# Mutational analysis of a minibinder against the acyl carrier protein DpsG

The target was the anthracycline acyl carrier protein DpsG from Streptomyces peucetius: MAELSLAELREIMRQSLGEDEVPDLADADTVTFEDLGLDSLAVLETVNHIERTYGVKLPEEELAEVRTPHSMLIFVNERLRAAA

The starting design was a helical minibinder of 93 residues: SAELFRFLRRLSEFKYNGLRELILRVENEEGRRYILSLLDGYHERLSRYIAATIELVENDPGISEEEIERKARQITDTLAVNKDRINKLIAAQ

The two are predicted to dock like this:
Amino acid sequence: MAELSLAELREIMRQSLGEDEVPDLADADTVTFEDLGLDSLAVLETVNHIERTYGVKLPEEELAEVRTPHSMLIFVNERLRAAA
Amino acid sequence: SAELFRFLRRLSEFKYNGLRELILRVENEEGRRYILSLLDGYHERLSRYIAATIELVENDPGISEEEIERKARQITDTLAVNKDRINKLIAAQ
């Protein structure tokens, strides 16, 4: 549980938002959530799901800099490692 | 208070209906369906956030004015950003 993969992130997003609304995250480094049609509330719901599932705090005020799936993985995994 | 968020909910419904009418006039069927699905997703998520906020404000007597302001700004900012994106997508059709 020390590290979330891109595939796992996509599955969490699908669970939070609906299966048909989450595209393939293959270009995670260069594509923003906005490019994928996902608004800030979609990102927030995903983060809340992760907090609930893994028992970790993900401060909302730090999410403004998390604009891509890749940066989301970094943001989350840093906190998962710190909690371990 | 909760009255602010019930007003924002009504405002959200009004803006949703206006944008939906604009999208329905898009002639390109694929574009219309895509933009409608985005708008509906945006509205559903925002509606859940507002409903949860109303419940929080009504049931948490200790909630700070700062927290209330932050939640109101989240709602108004989300409305503005989503409207802008929808309008740009309509214009691109």

The site on DpsG was largely helical and acidic, with the hydrophobic Leu41 lying among Asp39, Ser40 and Glu45, and with Glu34 and Glu60 on the flanks. Helix 2 of the starting binder placed Tyr42 against target Asp39, paired Arg45 and Arg48 with target Asp39 and Glu45, respectively, and laid Leu46 and Tyr49 on target Leu41. Helix 3 met the same leucine through Gln74 and Thr78, while Arg70 and Arg85 reached target Glu60 and Glu34.

All structures and binding outcomes described here were computed, and none was measured. Each variant was built on and compared with the best design so far, termed the template. Residues belong to the binder unless assigned to the target.

## Tyrosine 42 to arginine, glutamate 44 to asparagine and threonine 78 to aspartate

The Arg42/Asn44/Asp78 variant ranked far worse than the starting design, and its binding mode was uncertain. Tyr42 had rested on target Asp39 and Thr78 on target Leu41, whereas Glu44 had no consistent partner. A carboxylate at position 78 may have suited this acidic site poorly, but the three effects could not be separated.

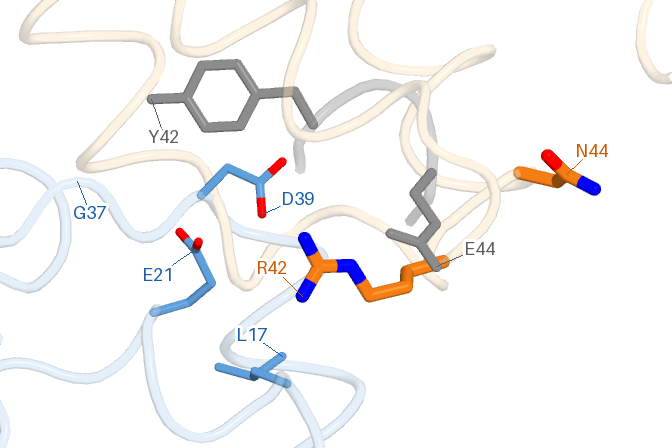
Tyrosine 42 to arginine and glutamate 44 to asparagine are overlaid on the template pose, with old side chains gray, new ones orange, and target Leu17, Glu21, Gly37 and Asp39 blue. Here and below, any dashes link polar atoms that lie close in one sampled model; only those that persist from model to model count as bonds in the text.

## Arginine 9 to phenylalanine and tyrosine 42 to lysine

Introducing Phe9 and Lys42 was predicted to be advantageous, and this variant became the template. Where the tyrosine had simply leaned on target Asp39, the lysine formed salt bridges with target Glu21 and Asp39 and a hydrogen bond to the backbone of target Gly37. A flexible cation plausibly suited this cluster of oxygens, although Arg85 lost its salt bridge to target Glu34. Position 9, on helix 1, stayed outside the interface, but an indirect contribution could not be excluded.

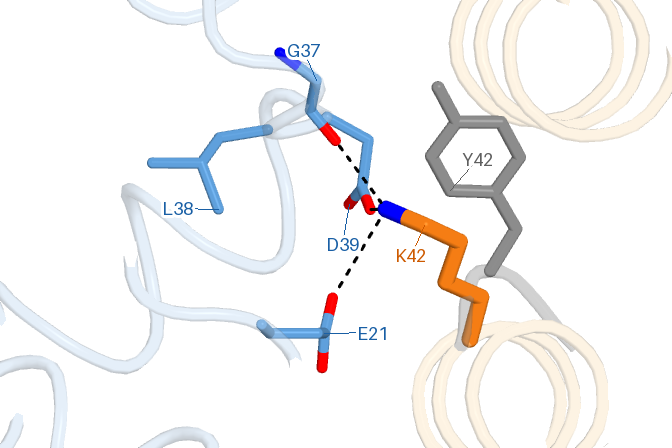
Tyrosine 42 to lysine is shown with target Glu21, Gly37 and Asp39.

## Tyrosine 34 to phenylalanine and leucine 46 to valine

With Phe34 and Val46, the design was a far poorer predicted binder and could not be placed reliably. Tyr34 had only grazed target Asp20, while Leu46 had lain against target Leu41. Valine is shorter and less favorable in a helix, so it may have loosened this hydrophobic contact or its support.

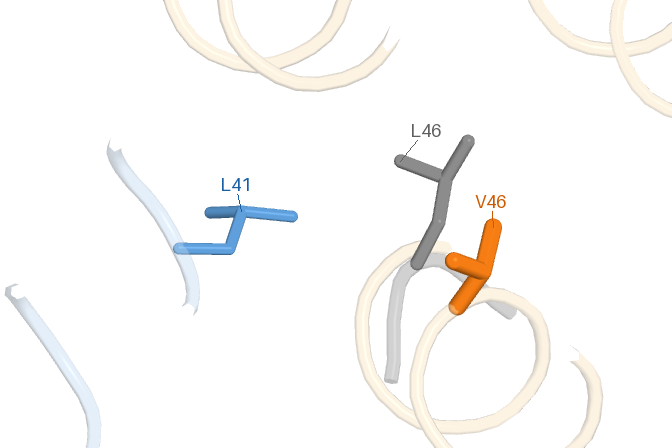
Leucine 46 to valine is overlaid on the template pose beside target Leu41.

## Glutamine 74 to valine and valine 81 to serine

Val74 and Ser81 were predicted to be tolerated, ranking about level with the template, and were not retained. Gln74 had hydrogen-bonded to target Ser40 and touched target Leu41, and Val81 had met target Glu34 and Asp39. Both smaller replacements scarcely reached the target, suggesting that the original helix 3 contacts at these positions contributed little.

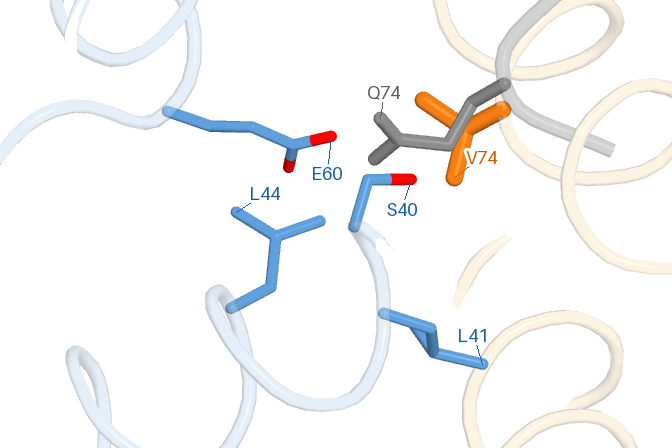
Glutamine 74 to valine is shown with target Ser40, Leu41 and Glu60.

## Arginine 45 to histidine and arginine 48 to lysine

The His45/Lys48 variant underperformed severely in silico and yielded no dependable complex. Arg45 had bridged target Glu21 and Asp39 while lying across target Leu41, Ala42 and Glu45, the last of which also paired with Arg48. Lysine preserves a positive charge, so the shorter, mostly neutral histidine seemed the likelier cause, though neither was tested alone.

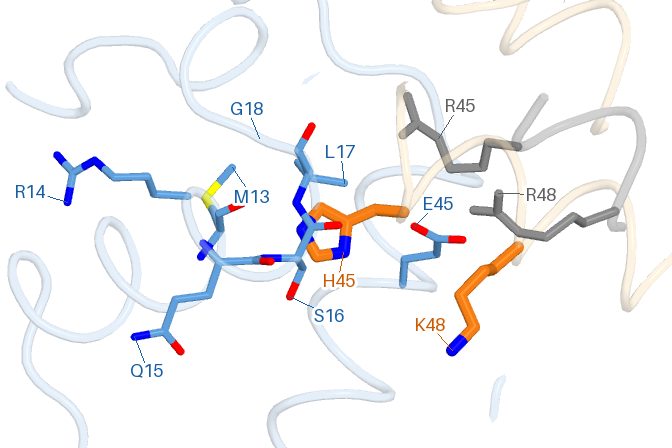
Arginine 45 to histidine and arginine 48 to lysine are overlaid on the template pose near target Leu17 and Glu45.

## Phenylalanine 14 to glutamate, valine 81 to glutamine and aspartate 84 to arginine

The combination of Glu14, Gln81 and Arg84 ranked far better, and all three were carried forward. Gln81 kept the valine's contacts with target Glu34 and Asp39 and added hydrogen bonds to the side chain and backbone of target Ser40. Arg84 replaced an unpartnered acid and formed a salt bridge with target Glu34. Longer reach and complementary charge on helix 3 offered a reasonable explanation, although no mutation was tested alone. Position 14 had no stable target contact before or after.

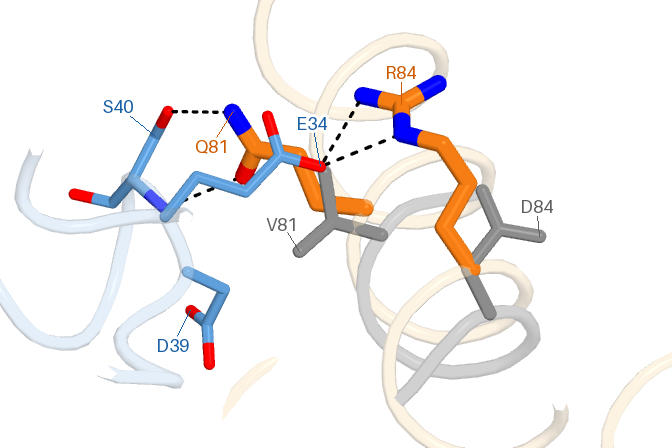
Valine 81 to glutamine and aspartate 84 to arginine are shown with target Glu34, Asp39 and Ser40.

## Arginine 48 to isoleucine and arginine 85 to proline

Together, Ile48 and Pro85 were predicted to be highly damaging, leaving the binding mode unresolved. Arg48 had paired with target Glu45, and Arg85 had rested on target Gly37. Proline lacks the backbone hydrogen that helical bonding requires and may have distorted helix 3 next to Arg84.

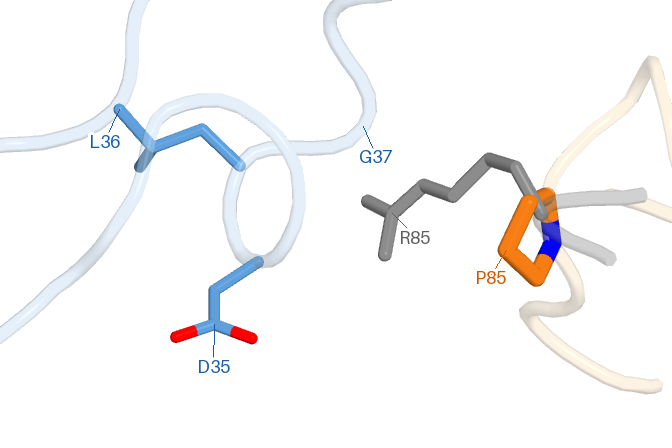
Arginine 85 to proline is shown with target Asp35, Leu36 and Gly37.

## Arginine 48 to leucine and arginine 70 to lysine

The Leu48/Lys70 variant ranked far worse and had no trustworthy orientation on the target. The two arginines had formed salt bridges with target Glu45 and Glu60, and Arg70 had also touched target Glu61. Leucine removed a charge and lysine slightly shortened the reach, but the old contacts alone did not explain so large a decline.

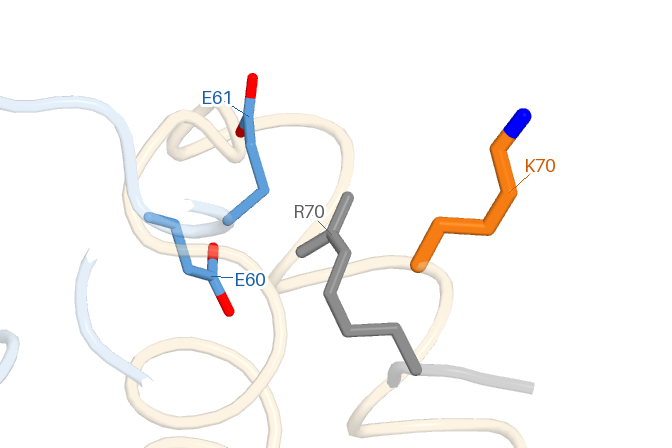
Arginine 70 to lysine is overlaid on the template pose beside target Glu60 and Glu61.

## Leucine 38 to glutamine and threonine 78 to glutamine

Placing glutamine at both 38 and 78 was expected to hurt substantially. Gln38 gave up the leucine's contacts with target Asp20 and Glu21, and Lys42 lost its salt bridge to the latter. Gln78 still touched target Asp39 and Leu41 and added hydrogen bonds to target Asp39, Ser40 and the Leu41 backbone. These bonds did not rescue the variant, perhaps because the longer side chain crowded the center of the interface.

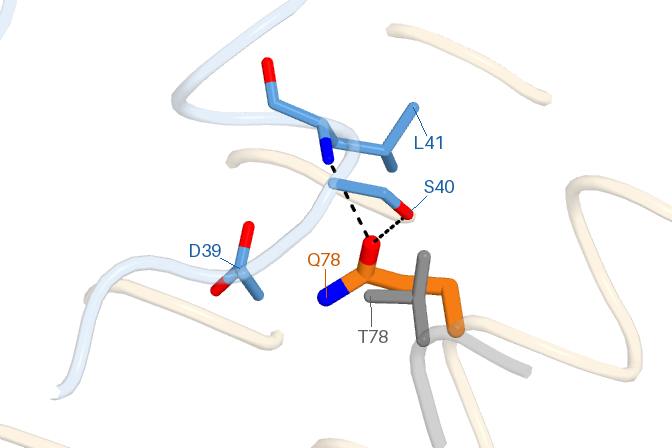
Threonine 78 to glutamine is shown with target Asp39, Ser40 and Leu41.

## Leucine 38 to isoleucine, arginine 48 to alanine and arginine 70 to leucine

Ile38, Ala48 and Leu70 were together expected neither to help nor to hurt, and the template was kept. Position 38 withdrew from target Asp20 and Glu21, Lys42 parted from target Glu21, and both arginine salt bridges disappeared. Leu70 still lay against target Glu60 and Glu61, and Gln74 gained a hydrogen bond to the former. None of the lost bridges therefore appeared essential, and loss of Arg48 alone was unlikely to explain the earlier declines.

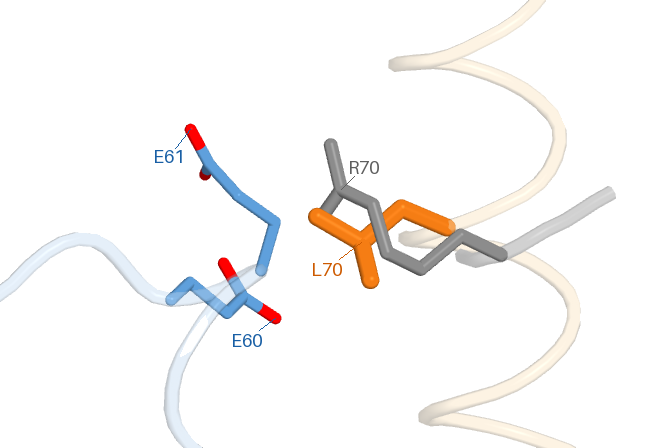
Arginine 70 to leucine is shown with target Glu60 and Glu61.

## Glutamine 74 to leucine and arginine 85 to tryptophan

The Leu74/Trp85 variant outperformed the template in silico and replaced it. Gln74 had touched only target Leu41, whereas the leucine also covered target Ser40. Trp85 extended the arginine's contact with target Gly37 to target Leu36. Elsewhere, Thr78 gained a hydrogen bond to the backbone of target Leu41 and Arg45 reached target Leu17, while the salt bridges from Arg45 to target Asp39 and from Arg48 to target Glu45 were lost. Broader nonpolar packing along helix 3 may have outweighed these losses.

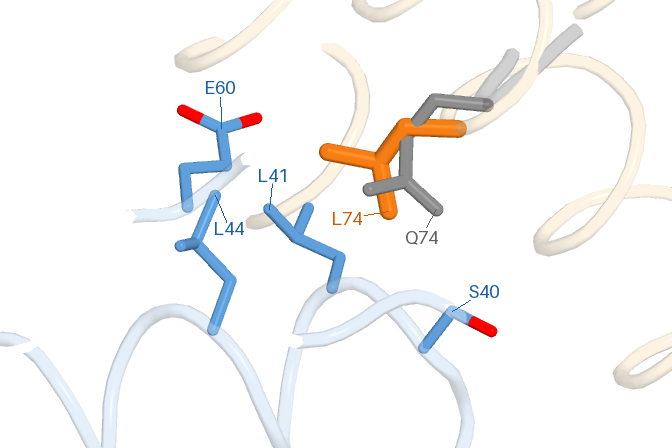
Glutamine 74 to leucine is shown with target Ser40, Leu41, Leu44 and Glu60.

## Arginine 70 to lysine and threonine 78 to lysine

Lysines at 70 and 78 gave a far poorer predicted binder with no well-defined placement. Arg70 had paired with target Glu60, and Thr78 had fitted against target Asp39 and Leu41 while bonding to the latter's backbone. Although its charge complemented the site, lysine may have been too long for position 78. Lys70 had now appeared in two steep declines and could also have contributed.

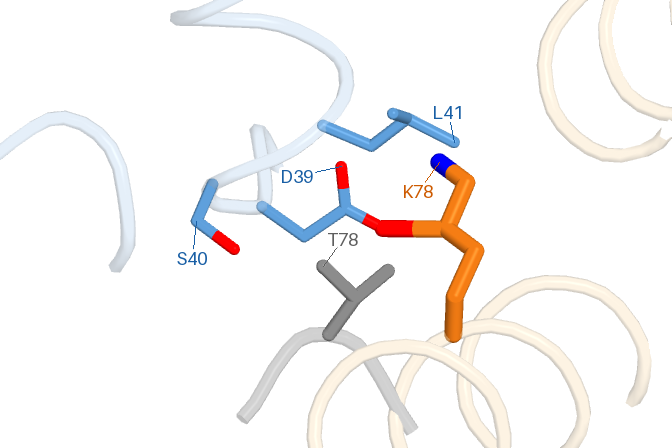
Threonine 78 to lysine is shown with target Asp39, Ser40 and Leu41.

## Threonine 78 to aspartate and tryptophan 85 to histidine

The Asp78/His85 variant ranked worse. Asp78 hydrogen-bonded to target Ser40 and the adjacent backbone, but it lost the threonine's packing against target Leu41 and put a negative charge beside target Asp39. His85 retained target Gly37 but not Leu36, and Gln81 lost its hydrogen bonds to target Ser40. Charge repulsion and reduced nonpolar contact were both plausible causes.

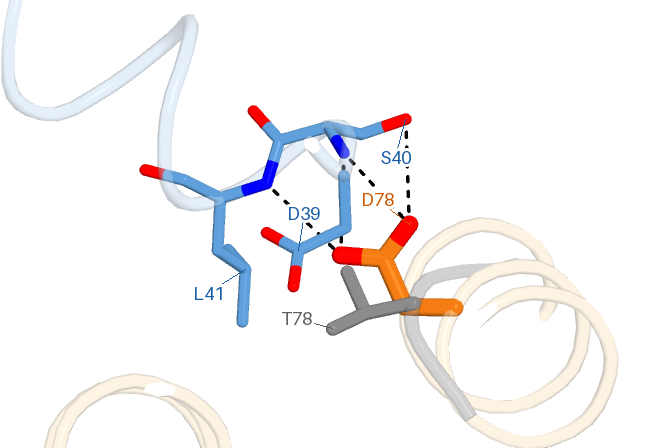
Threonine 78 to aspartate is shown with target Asp39, Ser40 and Leu41.

## Lysine 42 to asparagine and arginine 45 to valine

Asn42 with Val45 was predicted to be severely damaging, and no reliable complex emerged. Between them, Lys42 and Arg45 had formed salt bridges with target Glu21, Asp39 and Glu45, and the arginine had also lain against target Leu17 and Leu41. Two short, neutral side chains probably left helix 2 without the charge or reach to engage this acidic patch.

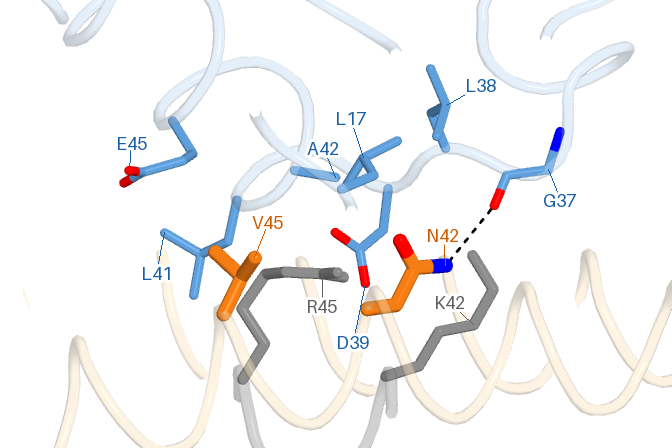
Lysine 42 to asparagine and arginine 45 to valine are shown with target Leu17, Gly37, Asp39, Leu41 and Glu45.

## Glutamine 81 to alanine and arginine 84 to glutamine

With Ala81 and Gln84, the design underperformed in silico. Alanine could not supply the glutamine's hydrogen bonds to target Ser40 and only brushed target Asp39, while Gln84 reduced a salt bridge with target Glu34 to a marginal contact. The result supported a role for this pair in the earlier improvement, without distinguishing between its members.

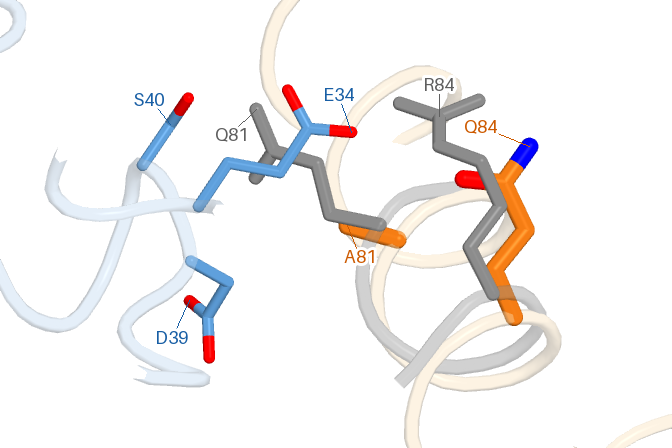
Glutamine 81 to alanine and arginine 84 to glutamine are shown with target Glu34, Asp39 and Ser40.

## Leucine 38 to histidine, lysine 42 to glutamate and tyrosine 49 to tryptophan

The His38/Glu42/Trp49 variant ranked far worse. His38 lost the leucine's contact with target Glu21, and Glu42 forfeited the lysine's salt bridges and backbone hydrogen bond, hardly reaching target Gly37. Trp49 covered target Leu41 and Leu44, as the tyrosine had. Reversing the charge next to target Glu21 and Asp39 was the most apparent liability, although the other mutations could not be cleared.

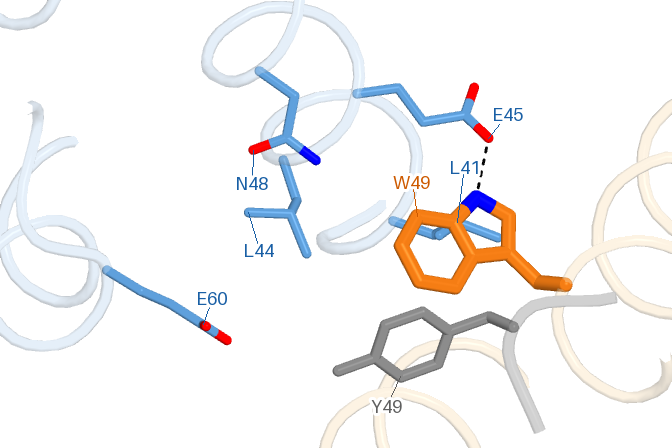
Tyrosine 49 to tryptophan is shown with target Leu41, Leu44 and Glu45.

## Tyrosine 49 to glutamine and asparagine 82 to tryptophan

Gln49 and Trp82 were jointly expected to hurt. The glutamine kept the tyrosine's contact with target Leu41 but not with Leu44, and nearby Arg45 no longer lay against target Leu41 and Glu45. Trp82 touched target Asp39, like the asparagine, and added a hydrogen bond to it, while Lys88 paired with target Asp35. These gains seemingly did not offset the thinner packing along helix 2.

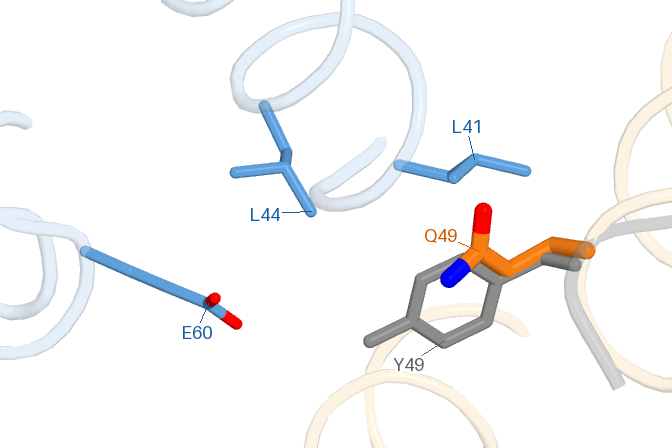
Tyrosine 49 to glutamine is shown with target Leu41, Leu44 and Glu60.

## Leucine 46 to valine and threonine 78 to tryptophan

The Val46/Trp78 variant was a much poorer predicted binder. Both positions still met target Leu41, but Trp78 exchanged the threonine's backbone hydrogen bond for one to target Asp39. Its neighbors Leu74 and Gln81 lost contact with target Ser40 and Glu34, respectively, suggesting that the bulky ring disturbed the seating of helix 3. Val46 had accompanied a large decline before and may have shared responsibility.

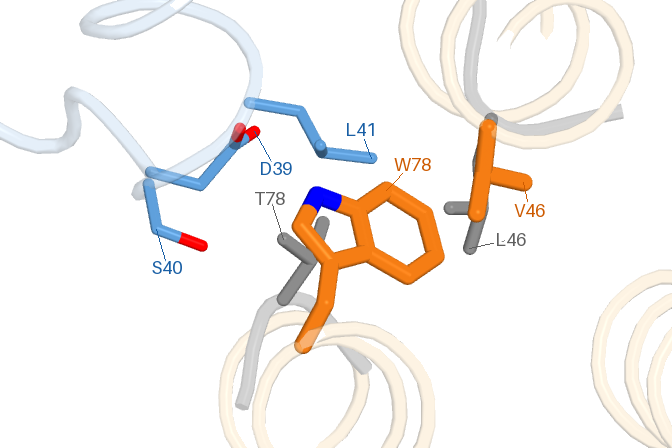
Threonine 78 to tryptophan and leucine 46 to valine are shown with target Asp39, Ser40 and Leu41.

## Arginine 45 to asparagine, arginine 84 to asparagine and tryptophan 85 to leucine

The combination of Asn45, Asn84 and Leu85 ranked worse. The extensive contacts of Arg45, including its salt bridges to target Glu21 and Glu45, shrank to a slight touch on target Leu41. Asn84 could not maintain the salt bridge to target Glu34, and Leu85 reached target Gly37 but no longer Leu36. Lost charge and smaller contact surfaces on both helices probably accounted for the decline.

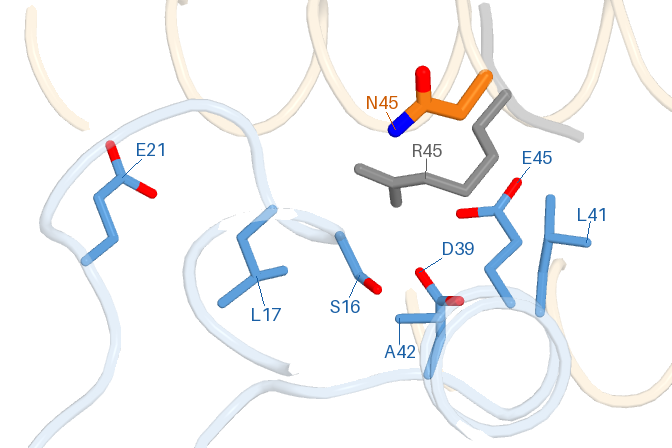
Arginine 45 to asparagine is shown with target Leu17, Glu21, Leu41 and Glu45.

## The final design and the preferences of the site

The best design overall was the template established by the Leu74/Trp85 variant: SAELFRFLFRLSEEKYNGLRELILRVENEEGRRYILSLLDGKHERLSRYIAATIELVENDPGISEEEIERKARLITDTLAQNKRWINKLIAAQ

It differed from the starting design by Phe9, Glu14, Lys42, Leu74, Gln81, Arg84 and Trp85. It ranked far better than that design, and its interface was predicted with confidence.

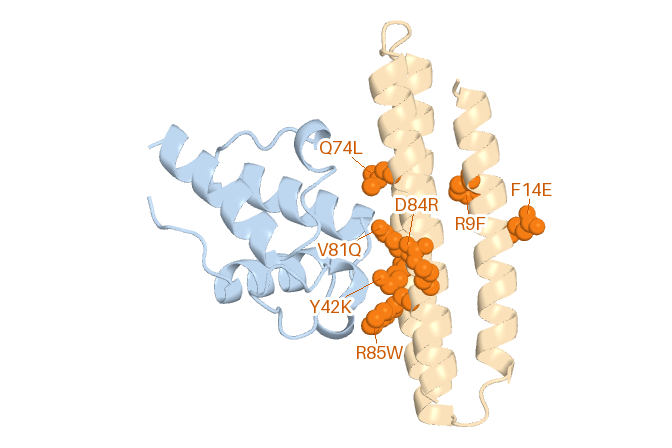
The final complex is shown with the target pale blue, the binder pale orange and the side chains that differ from the start as orange spheres.

The predictions favored a binder that surrounded target Leu41 with nonpolar surface and met the neighboring acids with long cations. On helix 2, this meant Lys42 and Arg45 facing target Glu21, Asp39 and Glu45, with Leu46 on target Leu41 and the aromatic Tyr49 spanning target Leu41 and Leu44. On helix 3, it meant a hydrophobic Leu74, a small, neutral Thr78 bonding to the target backbone, Gln81 hydrogen-bonding to target Ser40, Arg84 pairing with target Glu34, and a broad Trp85 over target Leu36 and Gly37. The salt bridges from positions 48 and 70 appeared dispensable in one combination, although the other variants altering them ranked far worse.

Because mutations were always combined, these preferences remained inferences. The predictions disfavored variants with acids at 42 or 78, short neutral residues at 45 or 84, valine at 46 or proline at 85. They also disfavored every variant with a long or bulky side chain at 78, even where it formed new hydrogen bonds.